# Fitting a nanobody to a YgiT-type zinc finger protein

A lone histidine sits on a strand of our target, a YgiT-type zinc finger domain-containing protein from Lentisphaerota. It belongs to a site built from strands, loops and helical surface, where oily and charged side chains mix.

The target sequence: MICDNCGKNRAFKRKMTHSYGKGKNLVLIENIPVIDCPDCGEQVLTSDTLKEIENIRKGGDKQLKQRFIPVAQFA

The starting binder, a nanobody: QVQLVESGGGLVQAGGSLRLSCAASGSDLSDALMGWYRQAPGKQRELVAAIVFLGLKSYADSVKGRFTLSRDNAKNTVYLQMNSLKPEDTAVYYCNVYDNGDYWGQGTQVTVSS

Computed backbone of the complex, before any changes:
Amino acid sequence: MICDNCGKNRAFKRKMTHSYGKGKNLVLIENIPVIDCPDCGEQVLTSDTLKEIENIRKGGDKQLKQRFIPVAQFA
Amino acid sequence: QVQLVESGGGLVQAGGSLRLSCAASGSDLSDALMGWYRQAPGKQRELVAAIVFLGLKSYADSVKGRFTLSRDNAKNTVYLQMNSLKPEDTAVYYCNVYDNGDYWGQGTQVTVSS
Repeated sequence: MICDNCGKNRAFKRKMTHSYGKGKNLVLIENIPVIDCPDCGEQVLTSDTLKEIENIRKGGDKQLKQRFIPVAQFA
Repeated sequence: QVQLVESGGGLVQAGGSLRLSCAASGSDLSDALMGWYRQAPGKQRELVAAIVFLGLKSYADSVKGRFTLSRDNAKNTVYLQMNSLKPEDTAVYYCNVYDNGDYWGQGTQVTVSS
């Protein structure tokens, strides 16, 4: 697809996972749709995707799936 | 708390360019949303461009290809390069930082004359 930054037709869609917060407040967001351009390095997401991510961050723990995650700690 | 310093607005002819900057101070802004919204008279405030985690960026459809957002991590500053400006881009532009709360700048007027 056409990259809006450099104009080349090599941009592609991919999914990514990102976490934010710490400890008990850690939130994992999976399958985030992003558009990557391998030529200029621009990584973008739609405004709708951004709104979804920000709603998750502001609402925190509501309607999120829960998983048990093993935690290793150095003292 | 987050403090914001905006600059770069003004009057420009259509087809011209402006560069807005917003410097933010805070202890840890690595996960913060930093970006720009705009509001024209009689209209709702709309997203223009934002940068989030890992340098991911989001642009409004109306500015794609004309506006470029960048961040200087050493200065905690975002820049909005606005090229090929149109009269429709006339608005008050607000810097926004979200990090456990919304922080807004005072707004800077951008006026594009035909």

All structures and binding effects here come from computer prediction, not laboratory measurement. Residues are numbered sequentially along each chain, rather than by an antibody scheme.

## 1. L56S

Q: Binder L56, in the CDR2 loop, rests against target M16, V34, Q43 and L45. What happens when it becomes serine?

A: The variant ranks worse, and the starting design stays. No reliable pose emerges, but serine is probably too short to cover this largely oily patch.

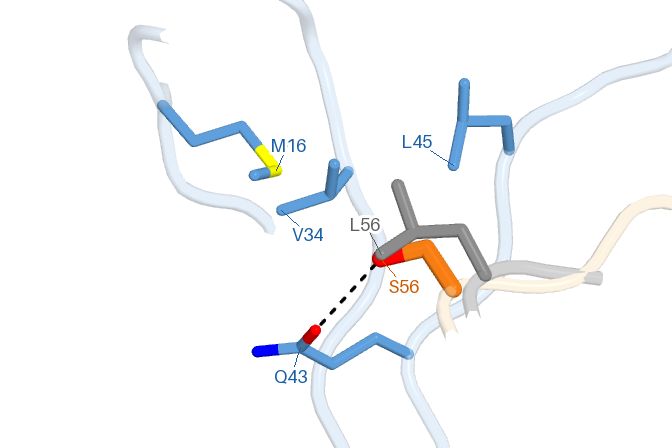
L56S beside target M16, V34, Q43 and L45, with the old side chain gray, the new one orange and target residues blue. The close-ups each come from a single predicted structure, whose polar contacts are dashed; a bond that most other predictions lack is treated as absent in the text.

## 2. F53Y

Q: Binder F53, also in CDR2, nestles against target H18, I32 and I53. How does tyrosine compare?

A: It is predicted to impair binding and is dropped. The binder cannot be placed with confidence. One possibility is that the added hydroxyl lacks room or a hydrogen-bond partner.

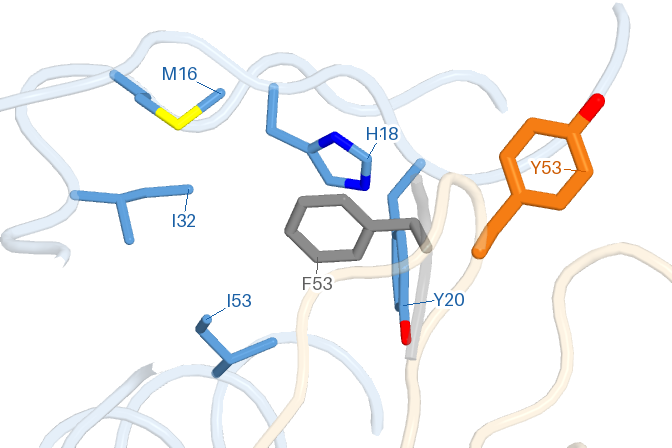
F53Y with target M16, H18, Y20, I32 and I53.

## 3. S58Y

Q: In CDR2, binder S58 hydrogen-bonds to the backbone of target L45 and touches target L50. What does tyrosine do here?

A: This variant ranks better, making S58Y part of the best design so far. The ring lies against target T46, S47 and L50, and this broader packing plausibly outweighs the lost hydrogen bond. Binder A50 now meets target L50, binder F53 reaches target S19, and binder L56 trades target M16 for H18.

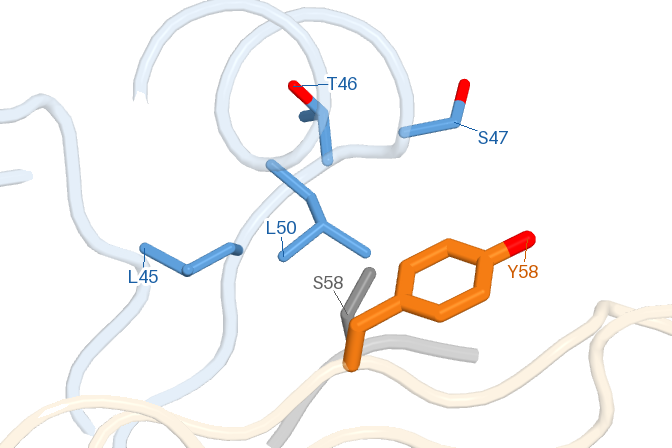
S58Y with target L45, T46, S47 and L50.

## 4. L56I

Q: Binder L56 now contacts target H18, I32, V34, Q43 and L45. What about its isomer, isoleucine?

A: The mutation is predicted to impair binding, so leucine stays. Isoleucine keeps target H18, Q43 and L45 but misses I32 and V34, and several other contacts rearrange. Branching closer to the backbone may make it a poorer fit.

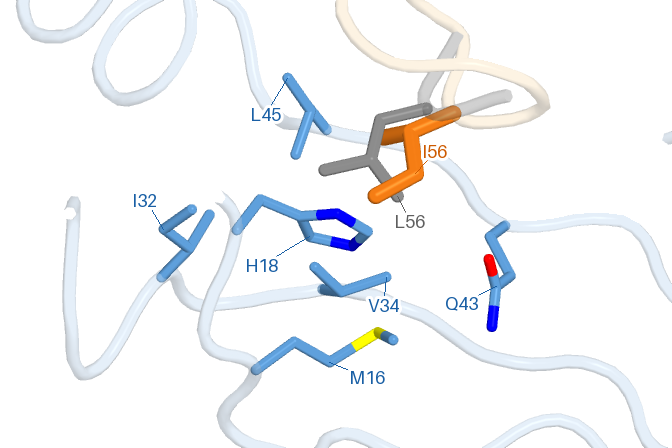
L56I with target M16, H18, I32, V34, Q43 and L45.

## 5. L56F+Y58Q

Q: Binder L56 covers the patch around target V34 and L45, while binder Y58 covers target T46, S47 and L50. What if they become phenylalanine and glutamine?

A: The pair ranks far worse and is discarded. With no trustworthy pose, crowding at 56 and lost ring packing at 58 are only guesses, and neither mutation can be singled out.

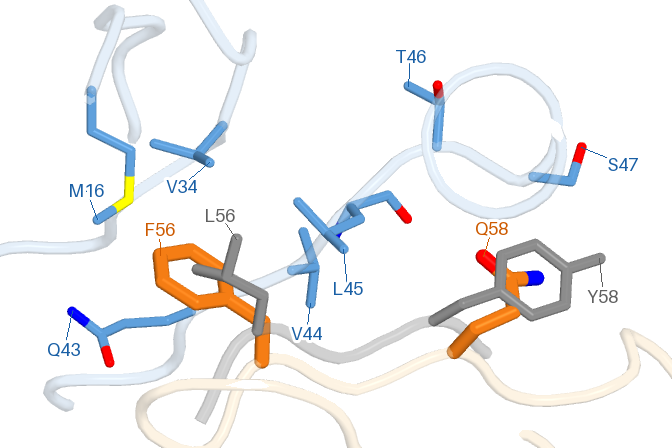
L56F+Y58Q with target M16, V34 and Q43 through S47.

## 6. D31H+D102Y

Q: Binder D31, in CDR1, touches target Y20, hydrogen-bonds to the backbone of target G21 and uses its own backbone to bond with target R57. Binder D102, in CDR3, forms a salt bridge with target K58. How do histidine and tyrosine fare in their places?

A: Together they rank worse, and neither is kept. H31 only grazes target R57, while Y102 packs against and hydrogen-bonds to target K58. Removing two negative charges beside positive target residues may be the cost.

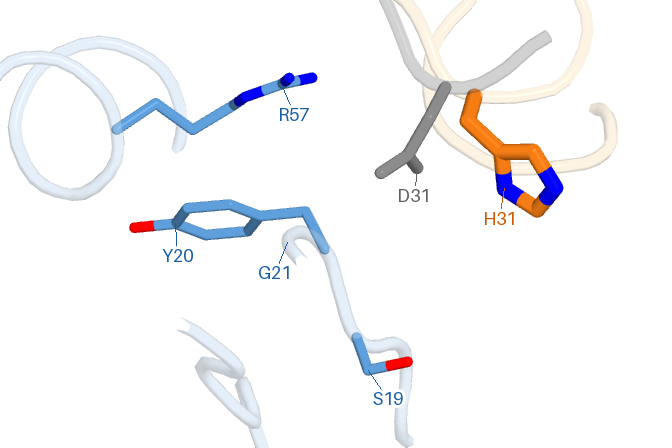
D31H with target S19, Y20, G21 and R57.

## 7. D31E

Q: What if binder D31, next to target Y20, G21 and R57, keeps its charge but grows by one carbon?

A: Predicted binding is essentially unchanged, and aspartate stays. Glutamate retains only the backbone hydrogen bond to target R57, suggesting that the contacts with target Y20 and G21 add little.

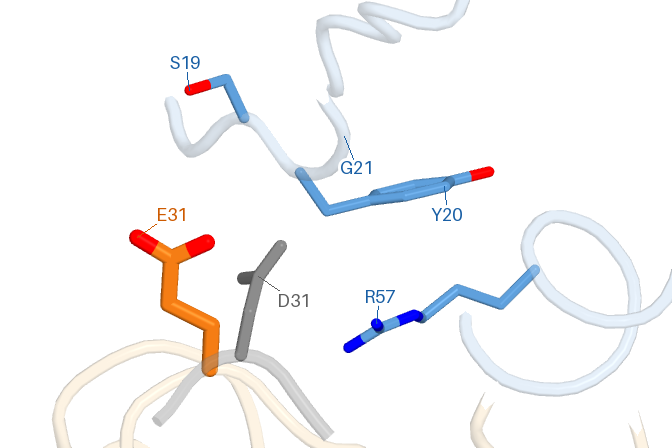
D31E with target S19, Y20, G21 and R57.

## 8. A50I+L56Q

Q: Binder A50, in CDR2, touches target L50, and binder L56 sits among target H18, I32, V34, Q43 and L45. What comes of isoleucine at 50 and glutamine at 56?

A: The variant ranks about the same and is not adopted. Binder I50 still meets target L50. Q56 lies against target M16, V34 and L45 and hydrogen-bonds to target Q43, while binder D28 gains a salt bridge to target K22. A polar residue with enough reach may therefore serve at 56, although A50I could be masking a loss.

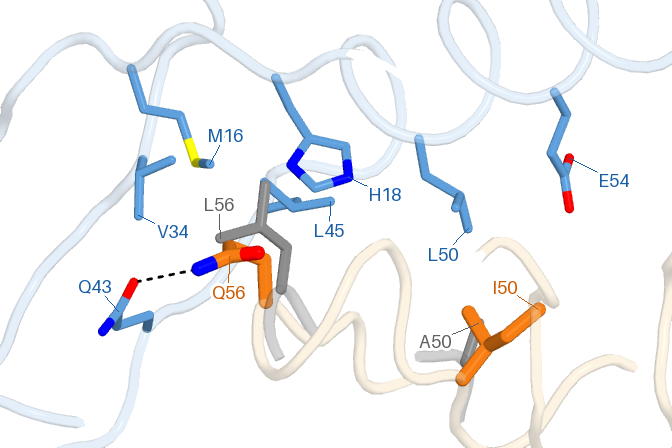
A50I+L56Q with target M16, H18, V34, Q43, L45, L50 and E54.

## 9. K57I

Q: Binder K57, in CDR2, lies along target E42 and forms a salt bridge with it, while its backbone pairs with those of target Q43 and L45. What does isoleucine change?

A: It is predicted to impair binding, so lysine remains. The backbone bonds survive, but the side chain no longer engages target E42. The missing charge pair is the likely reason.

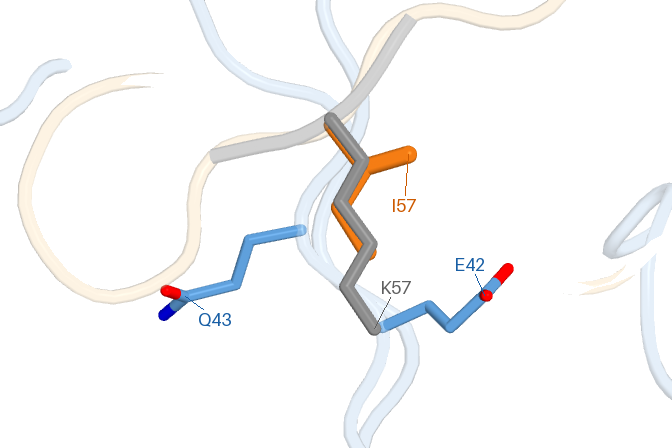
K57I with target E42 and Q43.

## 10. K57R+D102G

Q: Binder K57 pairs with target E42, and binder D102 with target K58. What happens with arginine at 57 and glycine at 102?

A: This combination ranks far worse and is set aside. Arginine preserves lysine's contacts, whereas glycine makes no lasting contact. Binder D99 gains a salt bridge to target R57. Losing the bridge to target K58 or loosening CDR3 could explain the drop, but arginine's bulk cannot be ruled out.

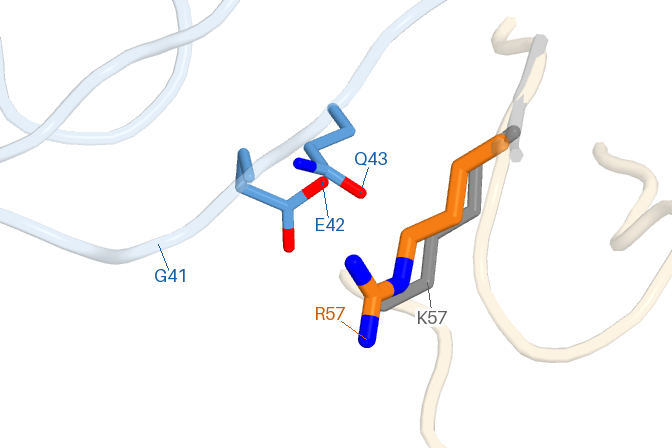
K57R with target G41, E42 and Q43.

## 11. K57M

Q: Methionine is long and flexible like lysine, but neutral. How does it do in place of binder K57, opposite target E42?

A: It ranks worse, and lysine again stays. The backbone pairing holds, but the salt bridge disappears, as does the hydrogen bond from binder Y59 to target E42. Alongside K57I, this suggests that charge matters here.

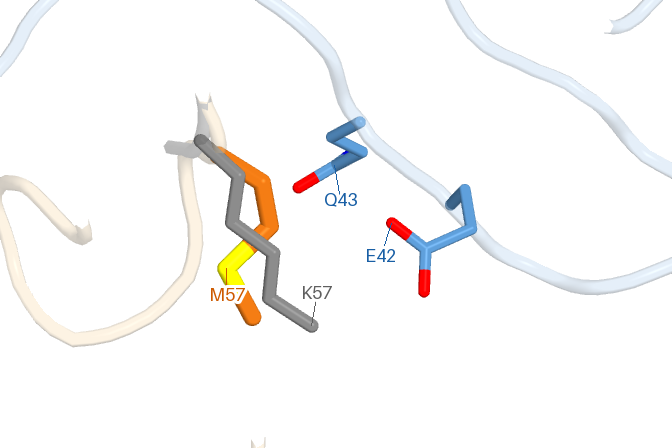
K57M with target E42 and Q43.

## 12. A50W+F53T

Q: Binder A50 touches target L50, and binder F53 spans target H18, S19, Y20, I32 and I53. What if the first grows to tryptophan and the second shrinks to threonine?

A: The pair is predicted to impair binding severely and is dropped. W50 meets target E54 instead of L50, and T53 merely brushes target H18, S19, Y20 and R57. Binder D102 also loses its bridge to target K58. Lost ring packing and a shove from the tryptophan may both contribute.

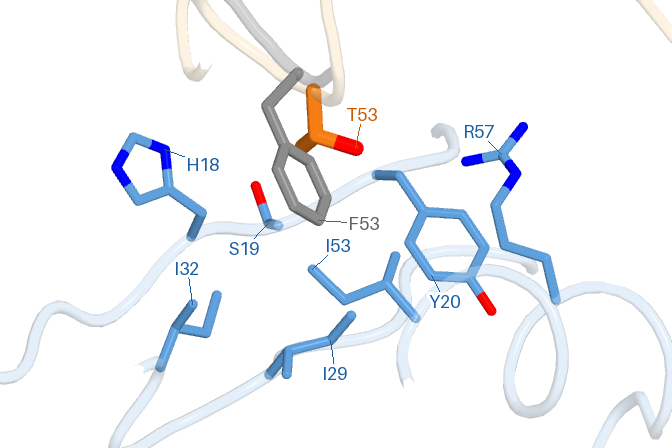
F53T with target H18, S19, Y20, I29, I32, I53 and R57.

## 13. L56I+Y59I

Q: Binder L56 occupies the patch around target I32 and V34, and binder Y59, further along CDR2, hydrogen-bonds to target E42. What if both become isoleucine?

A: The variant ranks worse and is not kept. I56 contacts target H18, V34, Q43, V44 and L45 but again misses I32, and I59 finds no stable partner. Since L56I alone also ranks worse, the effect of Y59I is unclear.

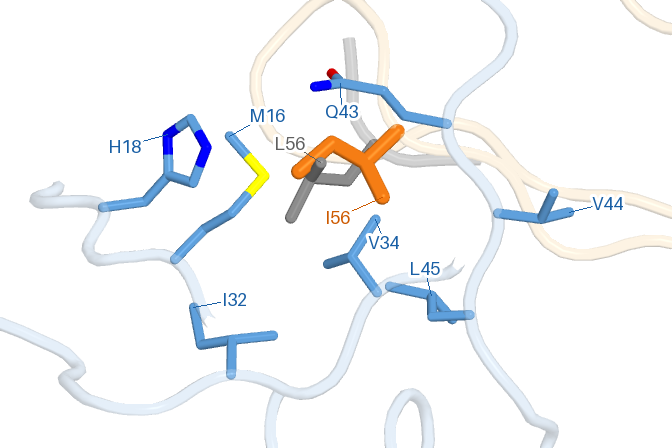
L56I with target M16, H18, I32, V34, Q43, V44 and L45.

## 14. L54G+Y58S

Q: Binder L54, in CDR2, has no consistent target contact, while binder Y58 lies on target T46, S47 and L50. What follows from glycine at 54 and a return to serine at 58?

A: The ranking hardly moves, so the best design so far stands. S58 regains its bond to the backbone of target L45 and touches target L45 and L50. Binder Y37 and Y98 add hydrogen bonds to target E54 and the backbone of target R57, respectively. Given the result for S58Y alone, L54G may be offsetting the loss of tyrosine.

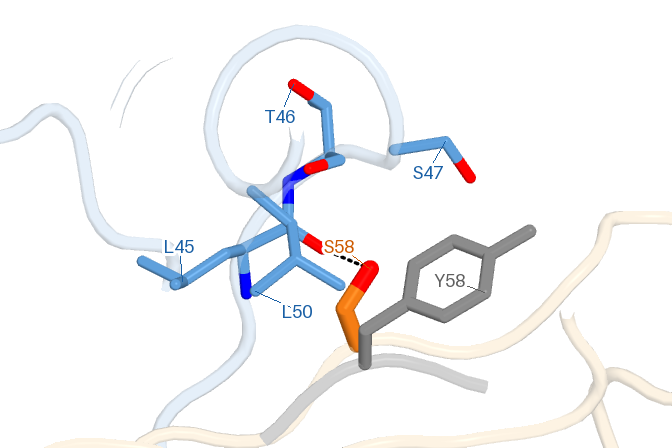
Y58S with target L45, T46, S47 and L50.

## 15. L33V

Q: Binder L33, in CDR1, leans on target E54. How does the shorter valine compare?

A: It ranks about level, and leucine is retained. Valine only skims target E54 and R57, and binder A50 and F53 lose some packing. A new salt bridge from binder D28 to target K22 may compensate.

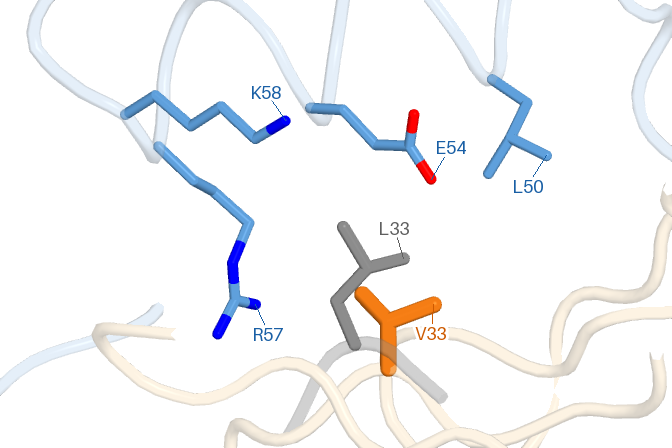
L33V with target L50, E54, R57 and K58.

## 16. L54G+G55V

Q: Binder L54 has no regular partner on the target, and its neighbor G55 just grazes target Q43. What if they become glycine and valine?

A: The pair is predicted to improve binding, and both mutations are carried forward. G54 still makes no lasting contact, V55 lightly touches target H18 and Q43, and binder F53 now reaches target I29. These small changes do not fully explain the gain. Moving the glycine may let the loop seat F53 better, but neither mutation is tested alone.

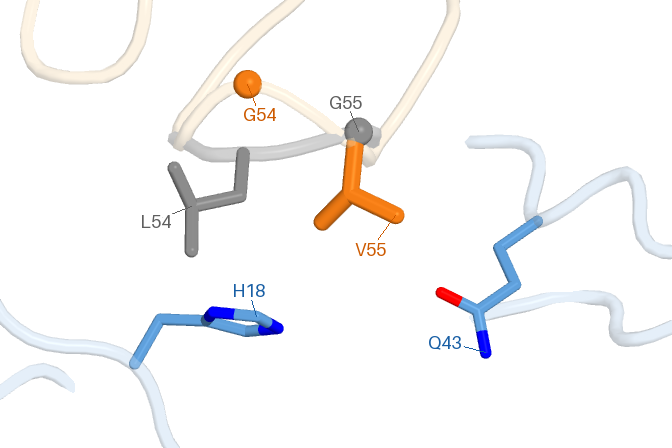
L54G+G55V with target H18 and Q43.

## The resulting design

The best design overall carries L54G+G55V+S58Y. It ranks far better than the start, and its interface is predicted with moderate confidence.

Its sequence: QVQLVESGGGLVQAGGSLRLSCAASGSDLSDALMGWYRQAPGKQRELVAAIVFGVLKYYADSVKGRFTLSRDNAKNTVYLQMNSLKPEDTAVYYCNVYDNGDYWGQGTQVTVSS

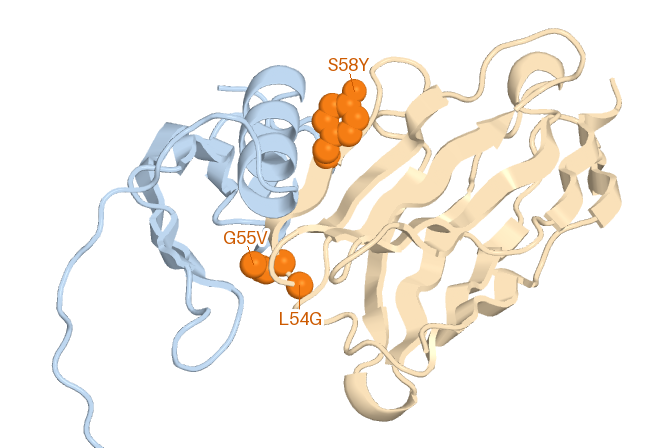
The whole final complex, with the target pale blue, the binder pale orange and the side chains changed by L54G+G55V+S58Y as orange spheres.

## What this target wants

The predictions favor an interface carried by CDR2. Phenylalanine at binder position 53 covers target H18, S19, Y20, I29, I32 and I53. Leucine at 56 fits the patch around target V34 and L45, though glutamine is tolerated alongside A50I. Tyrosine at 58 spreads over target T46, S47 and L50. Glycine and valine are favored together at 54 and 55, perhaps for loop shape.

Around this core, the predictions favor complementary charges: binder K57 opposite target E42, with its backbone paired to the target strand, and probably binder D102 opposite target K58. Binder Y59 adds a hydrogen bond to target E42, although its contribution is not isolated. In CDR1, the conservative mutations D31E and L33V make little predicted difference.

The changes to avoid, on this computed evidence, are serine or isoleucine at binder position 56, tyrosine at 53, and neutral, oily replacements at 57. Combinations that remove the ring at 53 or the acid at 102 are also disfavored, as is L56F+Y58Q.